# Mutating a nanobody against thioredoxin domain-containing protein 17

The target was thioredoxin domain-containing protein 17 from Oppiidae, or possibly one domain of it.

Target sequence: MKEIIVNNDFQTLLQTIEDISKDKSKSILVLLTGSKDPNGQSWCPDCVRAEPVIHDVLSDKSDDTVLVTTYIDRDPWKKADNSFRTHSQLRAKCVPTLINWQTSNRLEEGQLLDKQLLEMLLEE

Starting nanobody, numbered sequentially along the chain: QVQLAESGGGLVQPGGSLRLSCSASGGTFPPGIMGWYRQAPGKQRELVASIEILRSELTNYADSVKGRFTISRDNVEKRVYLEMNNLKPEDTAVYYCNARRKDVEYWGQGTQVTVSS

In silico complex, binder last:
């Protein structure tokens, strides 16, 4: 699997997805996850627990599977008008959230600890 | 094999509230849709509410319960809930948890809800 990182940048996320979408052979997964401080510590405990499970399931996928990992800063996230929350396709309610971009299917929070649900998300 | 366990049924007065819970365990694949059906004596089993597990905004309700009942899922545990408010005598039935994926369907044993008039 190929991973692309976007750091709390809504417009860059949308541009990144658009660019990958030009290649119809790619599967696009969007991970919305809590950002890390300079010491590498995330503000989001659920995101910390989910990270190794997500990467374990995705590690054996081909490079036709693209994971766009989007770090979200805590303070802007608290606002109801945050663009990650209000965008019609992202519609983020919580972090972590993993979206299959082509199907609009998603897993949220504790669902991301379930490897069988992760495999189901990939199947469409 | 997916196994379903319901809880939260009981006796309640009209206008009261109950919360049903359904847990899914076992099996080689998770369900894609979970929901609640009910069957009153002498009637056919009818859909009450359903939710898509991978798209939880996709919910479906029987007309008779819209605005009173809410289906939801627990993101931490593998549970689906039915919040039943403003209960009426006609809501009296056995409530069954249902889980589906593709052409496979599972049913719980049912939990009795009785709304005394």
């Amino acid at each position: 699997m190929k991973e692309i990182i976007v750091n709390n940048d809504f417009q860059t996320l949308l541009q990144t997805i658009e660019d990958i979408s030009k290649d119809k052979s790619k599967s696009i997964l969007v991970l919305l996850t809590g950002s890390k401080d300079p010491n590498g510590q995330s503000w989001c405990p659920d995101c910390v627990r989910a990270e190794p499970v997500i990467h374990d399931v995705l590690s054996d996928k081909s490079d036709d599977t693209v994971l766009v990992t989007t770090y979200i800063d805590r303070d802007p996230w608290k606002k109801a008008d945050n663009s990650f929350r209000t965008h019609s396709q992202l519609r983020a309610k919580c972090v972590p959230t993993l979206i299959n971009w082509q199907t609009s299917n998603r897993l949220e929070e504790g669902q991301l600890l379930d490897k069988q649900l992760l495999e189901m998300l990939l199947e469409e | 094999q997916v196994q379903l366990a319901e809880s939260g049924g009981g006796l309640v007065q009209p206008g009261g509230s109950l919360r049903l819970s359904c847990s899914a365990s076992g099996g080689t694949f998770p369900p894609g849709i979970m929901g609640w059906y009910r069957q009153a004596p002498g009637k056919q089993r009818e859909l009450v509410a359903s939710i898509e597990i991978l798209r939880s905004e996709l919910t479906n309700y029987a007309d008779s319960v819209k605005g009173r009942f809410t289906i939801s899922r627990d993101n931490v545990e593998k549970r689906v809930y039915l919040e039943m408010n403003n209960l009426k005598p006609e809501d009296t039935a056995v409530y069954y948890c249902n889980a589906r994926r593709k052409d496979v369907e599972y049913w719980g044993q049912g939990t009795q809800v009785t709304v005394s008039s």

Every structure and outcome here was computed, and none was measured in an experiment.

## CDR1, CDR3 and the target's C-terminal helix

Trial 1 applied F29L+R101H to the starting nanobody, the first incumbent (the best design so far). Phe29 in CDR1 had grazed target Gln116, while Arg101 in CDR3 had rested on target Met120 and formed a salt bridge with Glu123. The pair was predicted to weaken binding greatly and was dropped. No reliable pose emerged. A shorter, mostly neutral histidine would probably lose the salt bridge, but neither mutation was tested alone.

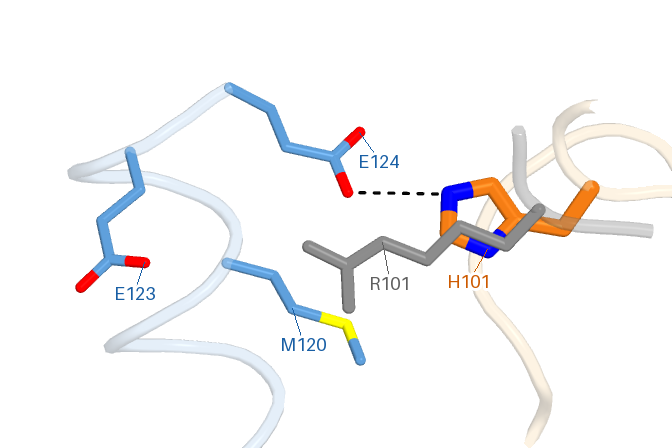
R101H, with the old side chain in gray, the new one in orange, and target Met120, Glu123 and Glu124 in blue. These views use one predicted model apiece and draw its polar contacts as dashes; only those that persist from model to model count as bonds in the text.

## CDR2 and the target's strand

Trial 2 introduced S56G+E57D. Ser56 had brushed target Lys93 and Glu108, and Glu57 had made a salt bridge with target Arg91. This was a better predicted binder and became the incumbent. Gly56 formed a backbone-to-backbone hydrogen bond with target Arg106, and Asp57 lay against target Gln111 and hydrogen-bonded to it. Nearby, binder Ile53 reached target Leu117, and binder Arg55 exchanged its proximity to the target's like-charged Arg91 for hydrogen bonds to Ser104 and Asn105. Together, a flexible glycine and a shorter acid may have let the loop settle along the strand.

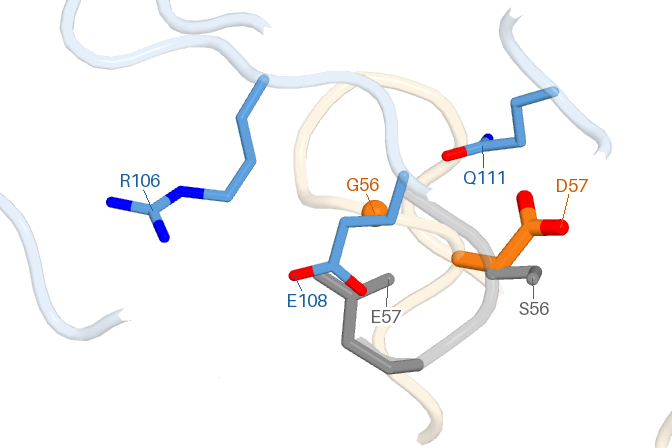
S56G+E57D beside target Arg106, Glu108 and Gln111, with the old binder laid onto the new pose.

Trial 3 combined G32I+R55T. Gly32 had only skimmed target Met120, whereas Arg55 had hydrogen-bonded to target Asn105 and the Ser104 backbone. Predicted binding diminished sharply, and the incumbent stayed. The variant could not be placed with confidence. Threonine may have been too short to keep those bonds, or isoleucine too bulky for a glycine's place.

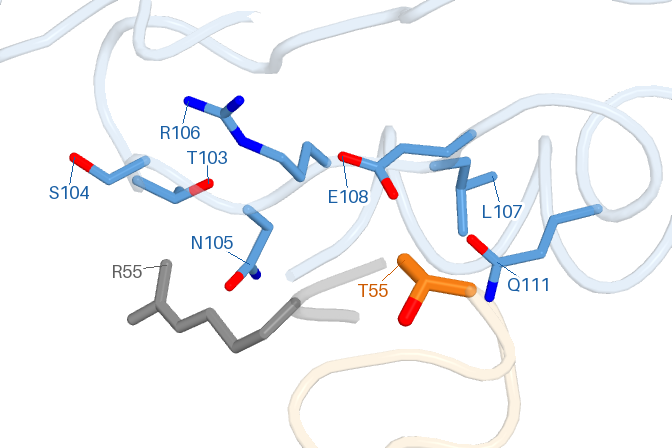
R55T laid onto the earlier design's pose, near target residues including Ser104, Asn105 and Arg106.

Trial 4 tested I53V+L54F. Ile53 had touched target Leu117 and made a backbone hydrogen bond to Gln111. Leu54 had nestled against target Asn105, Met120 and Glu124, its backbone bonded to that of Arg106. Predicted binding was essentially unchanged, so neither mutation was kept. Both backbone bonds survived, and Phe54 also reached target Leu107, Leu117 and Leu121. However, Val53 lost Leu117, and binder Arg55 lost its bond to Asn105. The larger ring's gains perhaps offset these losses.

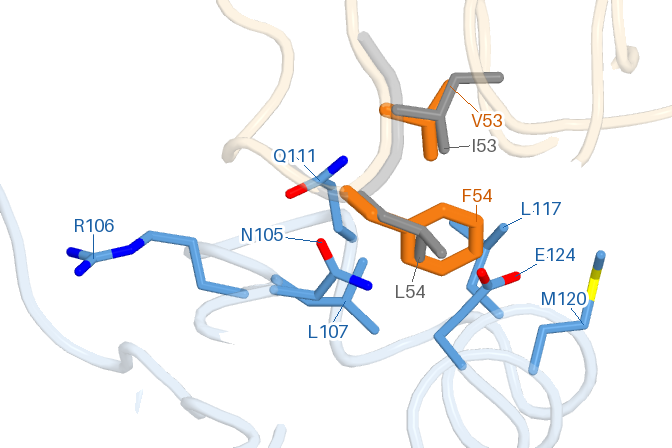
I53V+L54F among target Asn105, Arg106, Leu107, Gln111, Leu117, Met120 and Glu124.

Trial 5, E52R, reversed the charge of Glu52, which had no consistent contact with the target. The result was a poorer predicted binder and was set aside. Arg52 found no steady partner either, so the contacts did not explain the decline.

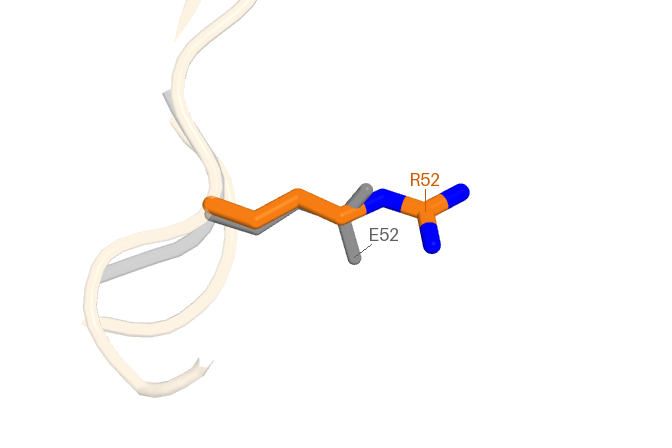
E52R, with no target residue close enough to draw.

## CDR1 and CDR2 around target Met120 and Gln111

Trial 6 made G32D, at the glycine that had lightly touched target Met120. Predicted binding stayed about level, and the incumbent remained. Asp32 also just grazed Met120, while binder Arg55 lost its bond to the target's Ser104 backbone. There seemed to be room for a small side chain at position 32.

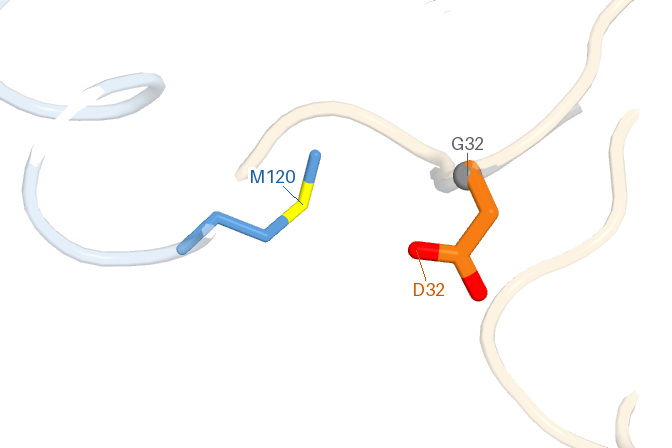
G32D next to target Met120.

Trial 7 paired L54F+D57S. Leu54 had lain between the target's strand and Met120, and Asp57 had leaned on and hydrogen-bonded to target Gln111. The mutations were predicted to diminish binding severely and were discarded, with no dependable pose to inspect. Because Phe54 had been tolerated in trial 4, suspicion fell on serine, which is uncharged and shorter than aspartate. That comparison was imperfect, since trial 4 had also changed position 53.

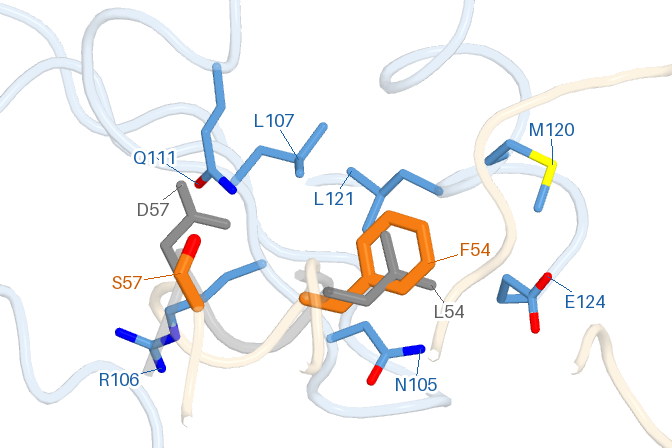
L54F+D57S with target residues including Asn105, Arg106, Gln111 and Met120.

Trial 8 brought in P30T+G32D. Pro30 had sat against target Leu117 and Met120, with Gly32 at the edge of that methionine. The pair was predicted to boost binding, and both mutations entered the incumbent. Thr30 kept the Met120 contact and hydrogen-bonded to target Gln116, which a proline side chain cannot do. Asp32 lay near the target's like-charged Glu124. As G32D alone had made little difference, threonine was the likelier cause, although the two may have cooperated.

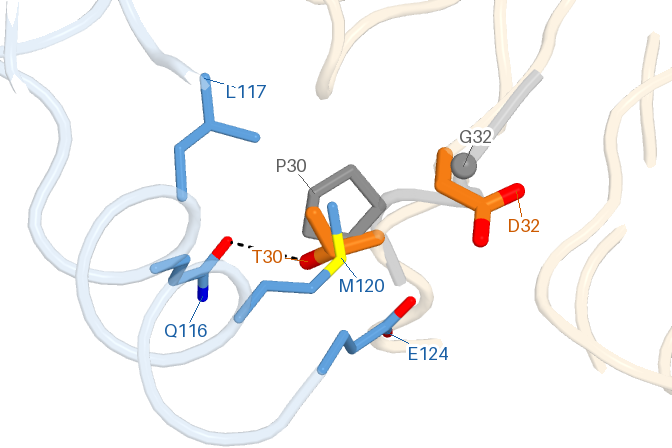
P30T+G32D facing target Gln116, Leu117, Met120 and Glu124.

Trial 9 made I53Q+D57H. Ile53 had contacted target Leu117, and both its backbone and Asp57 had hydrogen-bonded to target Gln111. A far poorer predicted binder resulted, leaving the incumbent in place. Gln53 retained the isoleucine's contacts, but His57 touched Gln111 without bonding to it, and the binder's framework residue Asn75 lost a hydrogen bond to target Asp114. Either the missing bonds or a polar amide beside leucine could have been costly.

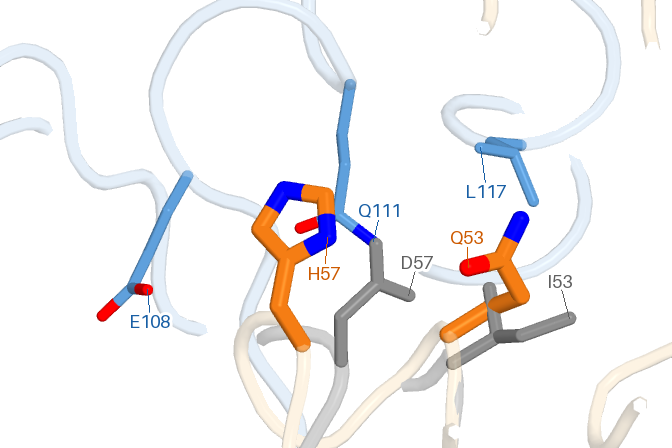
I53Q+D57H near target Glu108, Gln111 and Leu117.

Trial 10 tried P31V+D32Y. Pro31 had made marginal contact with target Met120, and Asp32 had sat near target Glu124. The pair was predicted to weaken binding and was not retained. Tyr32 removed the like-charge pairing and rested on Met120, Val31 stayed peripheral, and binder Thr30 gained packing against target Gln116. These apparent gains did not account for the outcome; losing proline's rigidity may have mattered more.

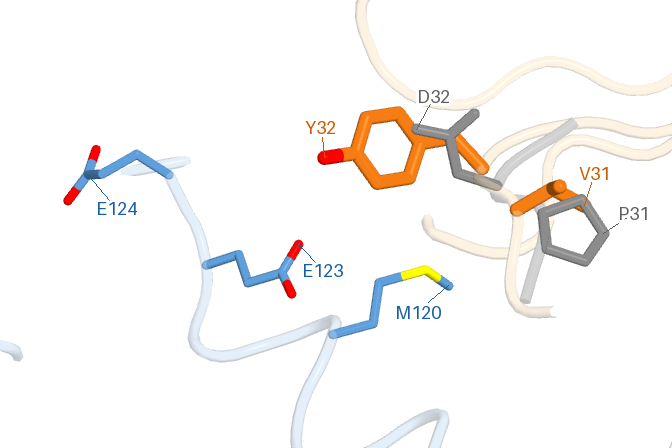
P31V+D32Y alongside target Met120, Glu123 and Glu124.

Trial 11, T30V, replaced a hydroxyl with a methyl group. Thr30 had hydrogen-bonded to target Gln116 and touched Met120. The mutation was predicted to strengthen binding and was carried forward. Val30 fitted against both residues, while binder Asp32 gained contact with Met120 and binder Leu54 with target Leu121. Nonpolar packing on this helix was apparently worth more than the hydrogen bond, which would have had to compete with water.

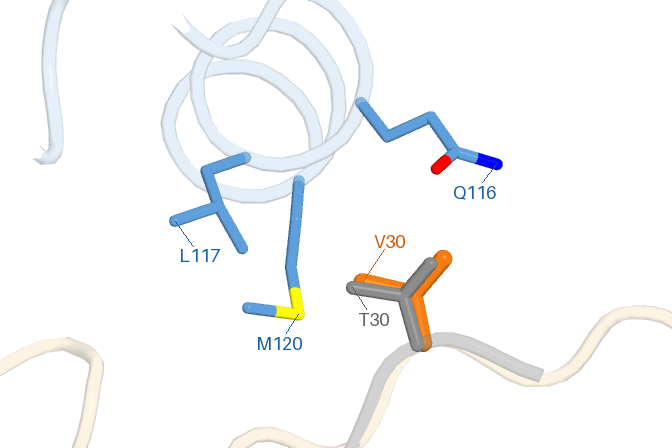
T30V against target Gln116, Leu117 and Met120.

## The backbones of the binding loops

Trial 12 added a methyl group through G56A. Gly56 had shared a backbone hydrogen bond with target Arg106. Predicted binding weakened greatly, so glycine stayed. Ala56 had no steady target contact, and the losses spread along the loop: Ile53 left target Leu117, Leu54 left target Leu121, and Asp57 lost its bond to target Gln111. Binder Arg55 again approached target Arg91. The loop probably needed a backbone conformation or a close fit that glycine allowed and alanine did not.

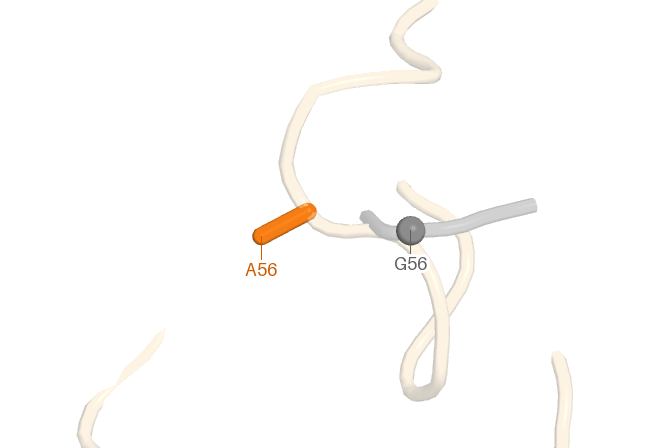
G56A, with the old binder laid onto the new pose and no target residue near enough to draw.

Trial 13 examined P31S, at the proline that had scarcely met target Met120. This poorer predicted binder did not displace the incumbent. Ser31 was just as peripheral, but binder Leu54 lost contact with target Leu121. Consistent with trial 10, proline may have served mainly to hold CDR1 in shape.

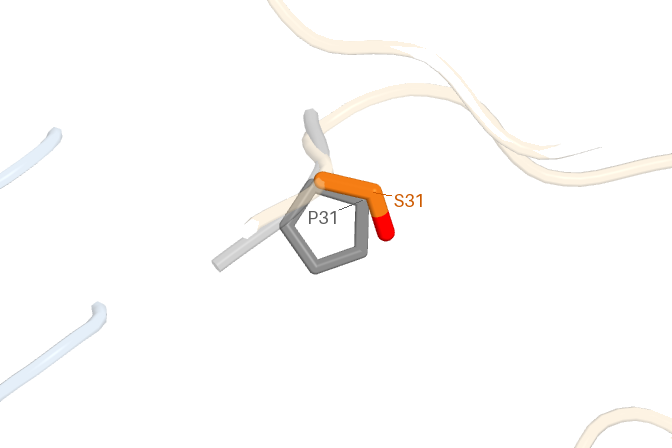
P31S, with no target residue within drawing range.

## Side chains facing the target's helices

Trial 14 introduced V30A+I53T. Val30 had lain against target Gln116 and Met120; Ile53 had touched target Leu117 and bonded through its backbone to Gln111. The pair was predicted to diminish binding substantially and was dropped. Thr53 kept the isoleucine's contacts and added Met120, but binder Ala30 and Asp32 both lost that methionine, and binder Asn75 lost its bond to target Asp114. Less nonpolar bulk against the helix was a plausible cause, though neither mutation was isolated.

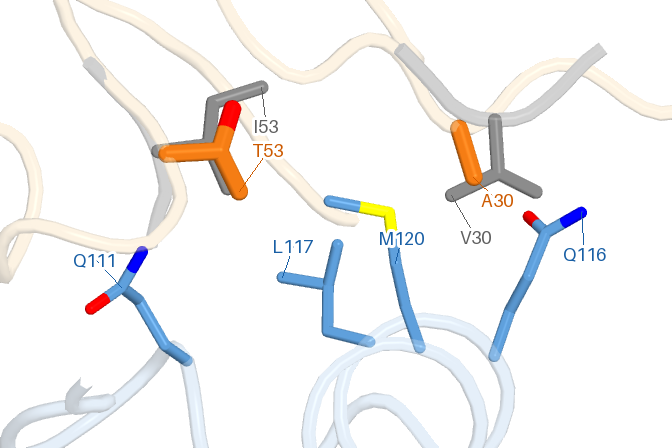
V30A+I53T with target Gln111, Gln116, Leu117 and Met120.

Trial 15 tested V30H+D57Y, replacing the valine on target Gln116 and Met120 and the aspartate bonded to target Gln111. The variant was a much poorer predicted binder, and the incumbent held. His30 kept the valine's partners, while Tyr57 touched Gln111 without a hydrogen bond. Binder Asp32 lost Met120, binder Leu54 lost target Leu121, and binder Asn75 no longer bonded to target Asp114. One or both rings may have been too large for the loops to seat closely.

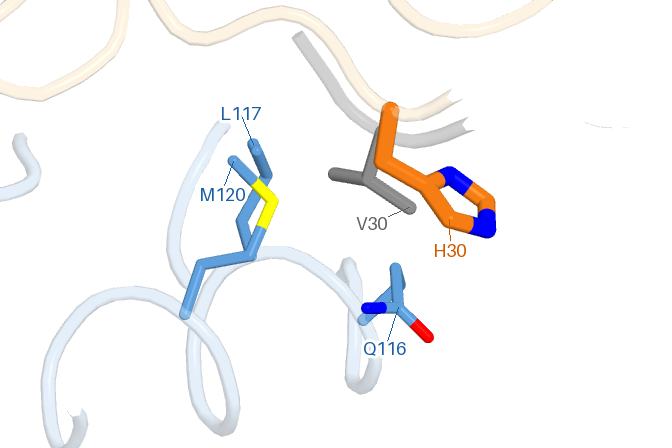
V30H beside target Gln116, Leu117 and Met120.

## The whole interface

The best design overall came from trial 11. It carried P30V+G32D+S56G+E57D and was a far better predicted binder than the start, with a confidently modelled interface.

Final nanobody: QVQLAESGGGLVQPGGSLRLSCSASGGTFVPDIMGWYRQAPGKQRELVASIEILRGDLTNYADSVKGRFTISRDNVEKRVYLEMNNLKPEDTAVYYCNARRKDVEYWGQGTQVTVSS

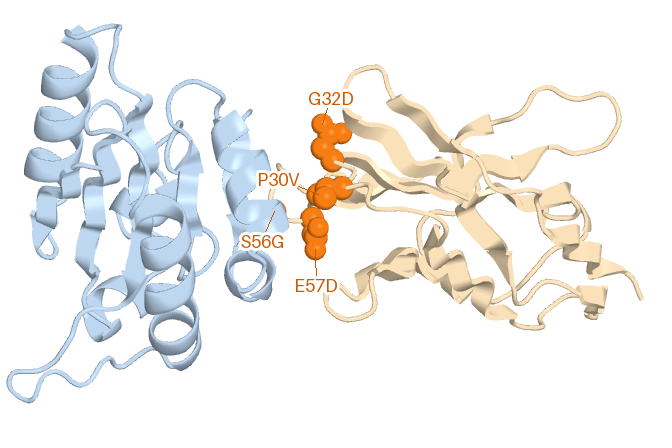
The final complex, with the target in pale blue, the binder in pale orange, and side chains that differ from the start as orange spheres.

The predictions favored nonpolar side chains against the target's Leu117, Met120 and Leu121: a compact valine at binder position 30, isoleucine at 53 and leucine at 54, with Val53 and Phe54 tolerated together. They also favored a CDR2 that lay close to the target, with Gly56 bonded to the target's Arg106 backbone and Asp57 to its Gln111. Around this core, binder Asn75 and Lys78 engaged target Asp114, and binder Arg101 paired with target Glu123, though none of the three was tested alone.

The clearest things to avoid in the binder were adding even a methyl at 56, replacing Pro31 and putting arginine at 52. Variants that replaced Asp57, Arg55 or Arg101, or put alanine or histidine at 30, were also much poorer predicted binders, but each carried a second mutation, so those warnings were less certain.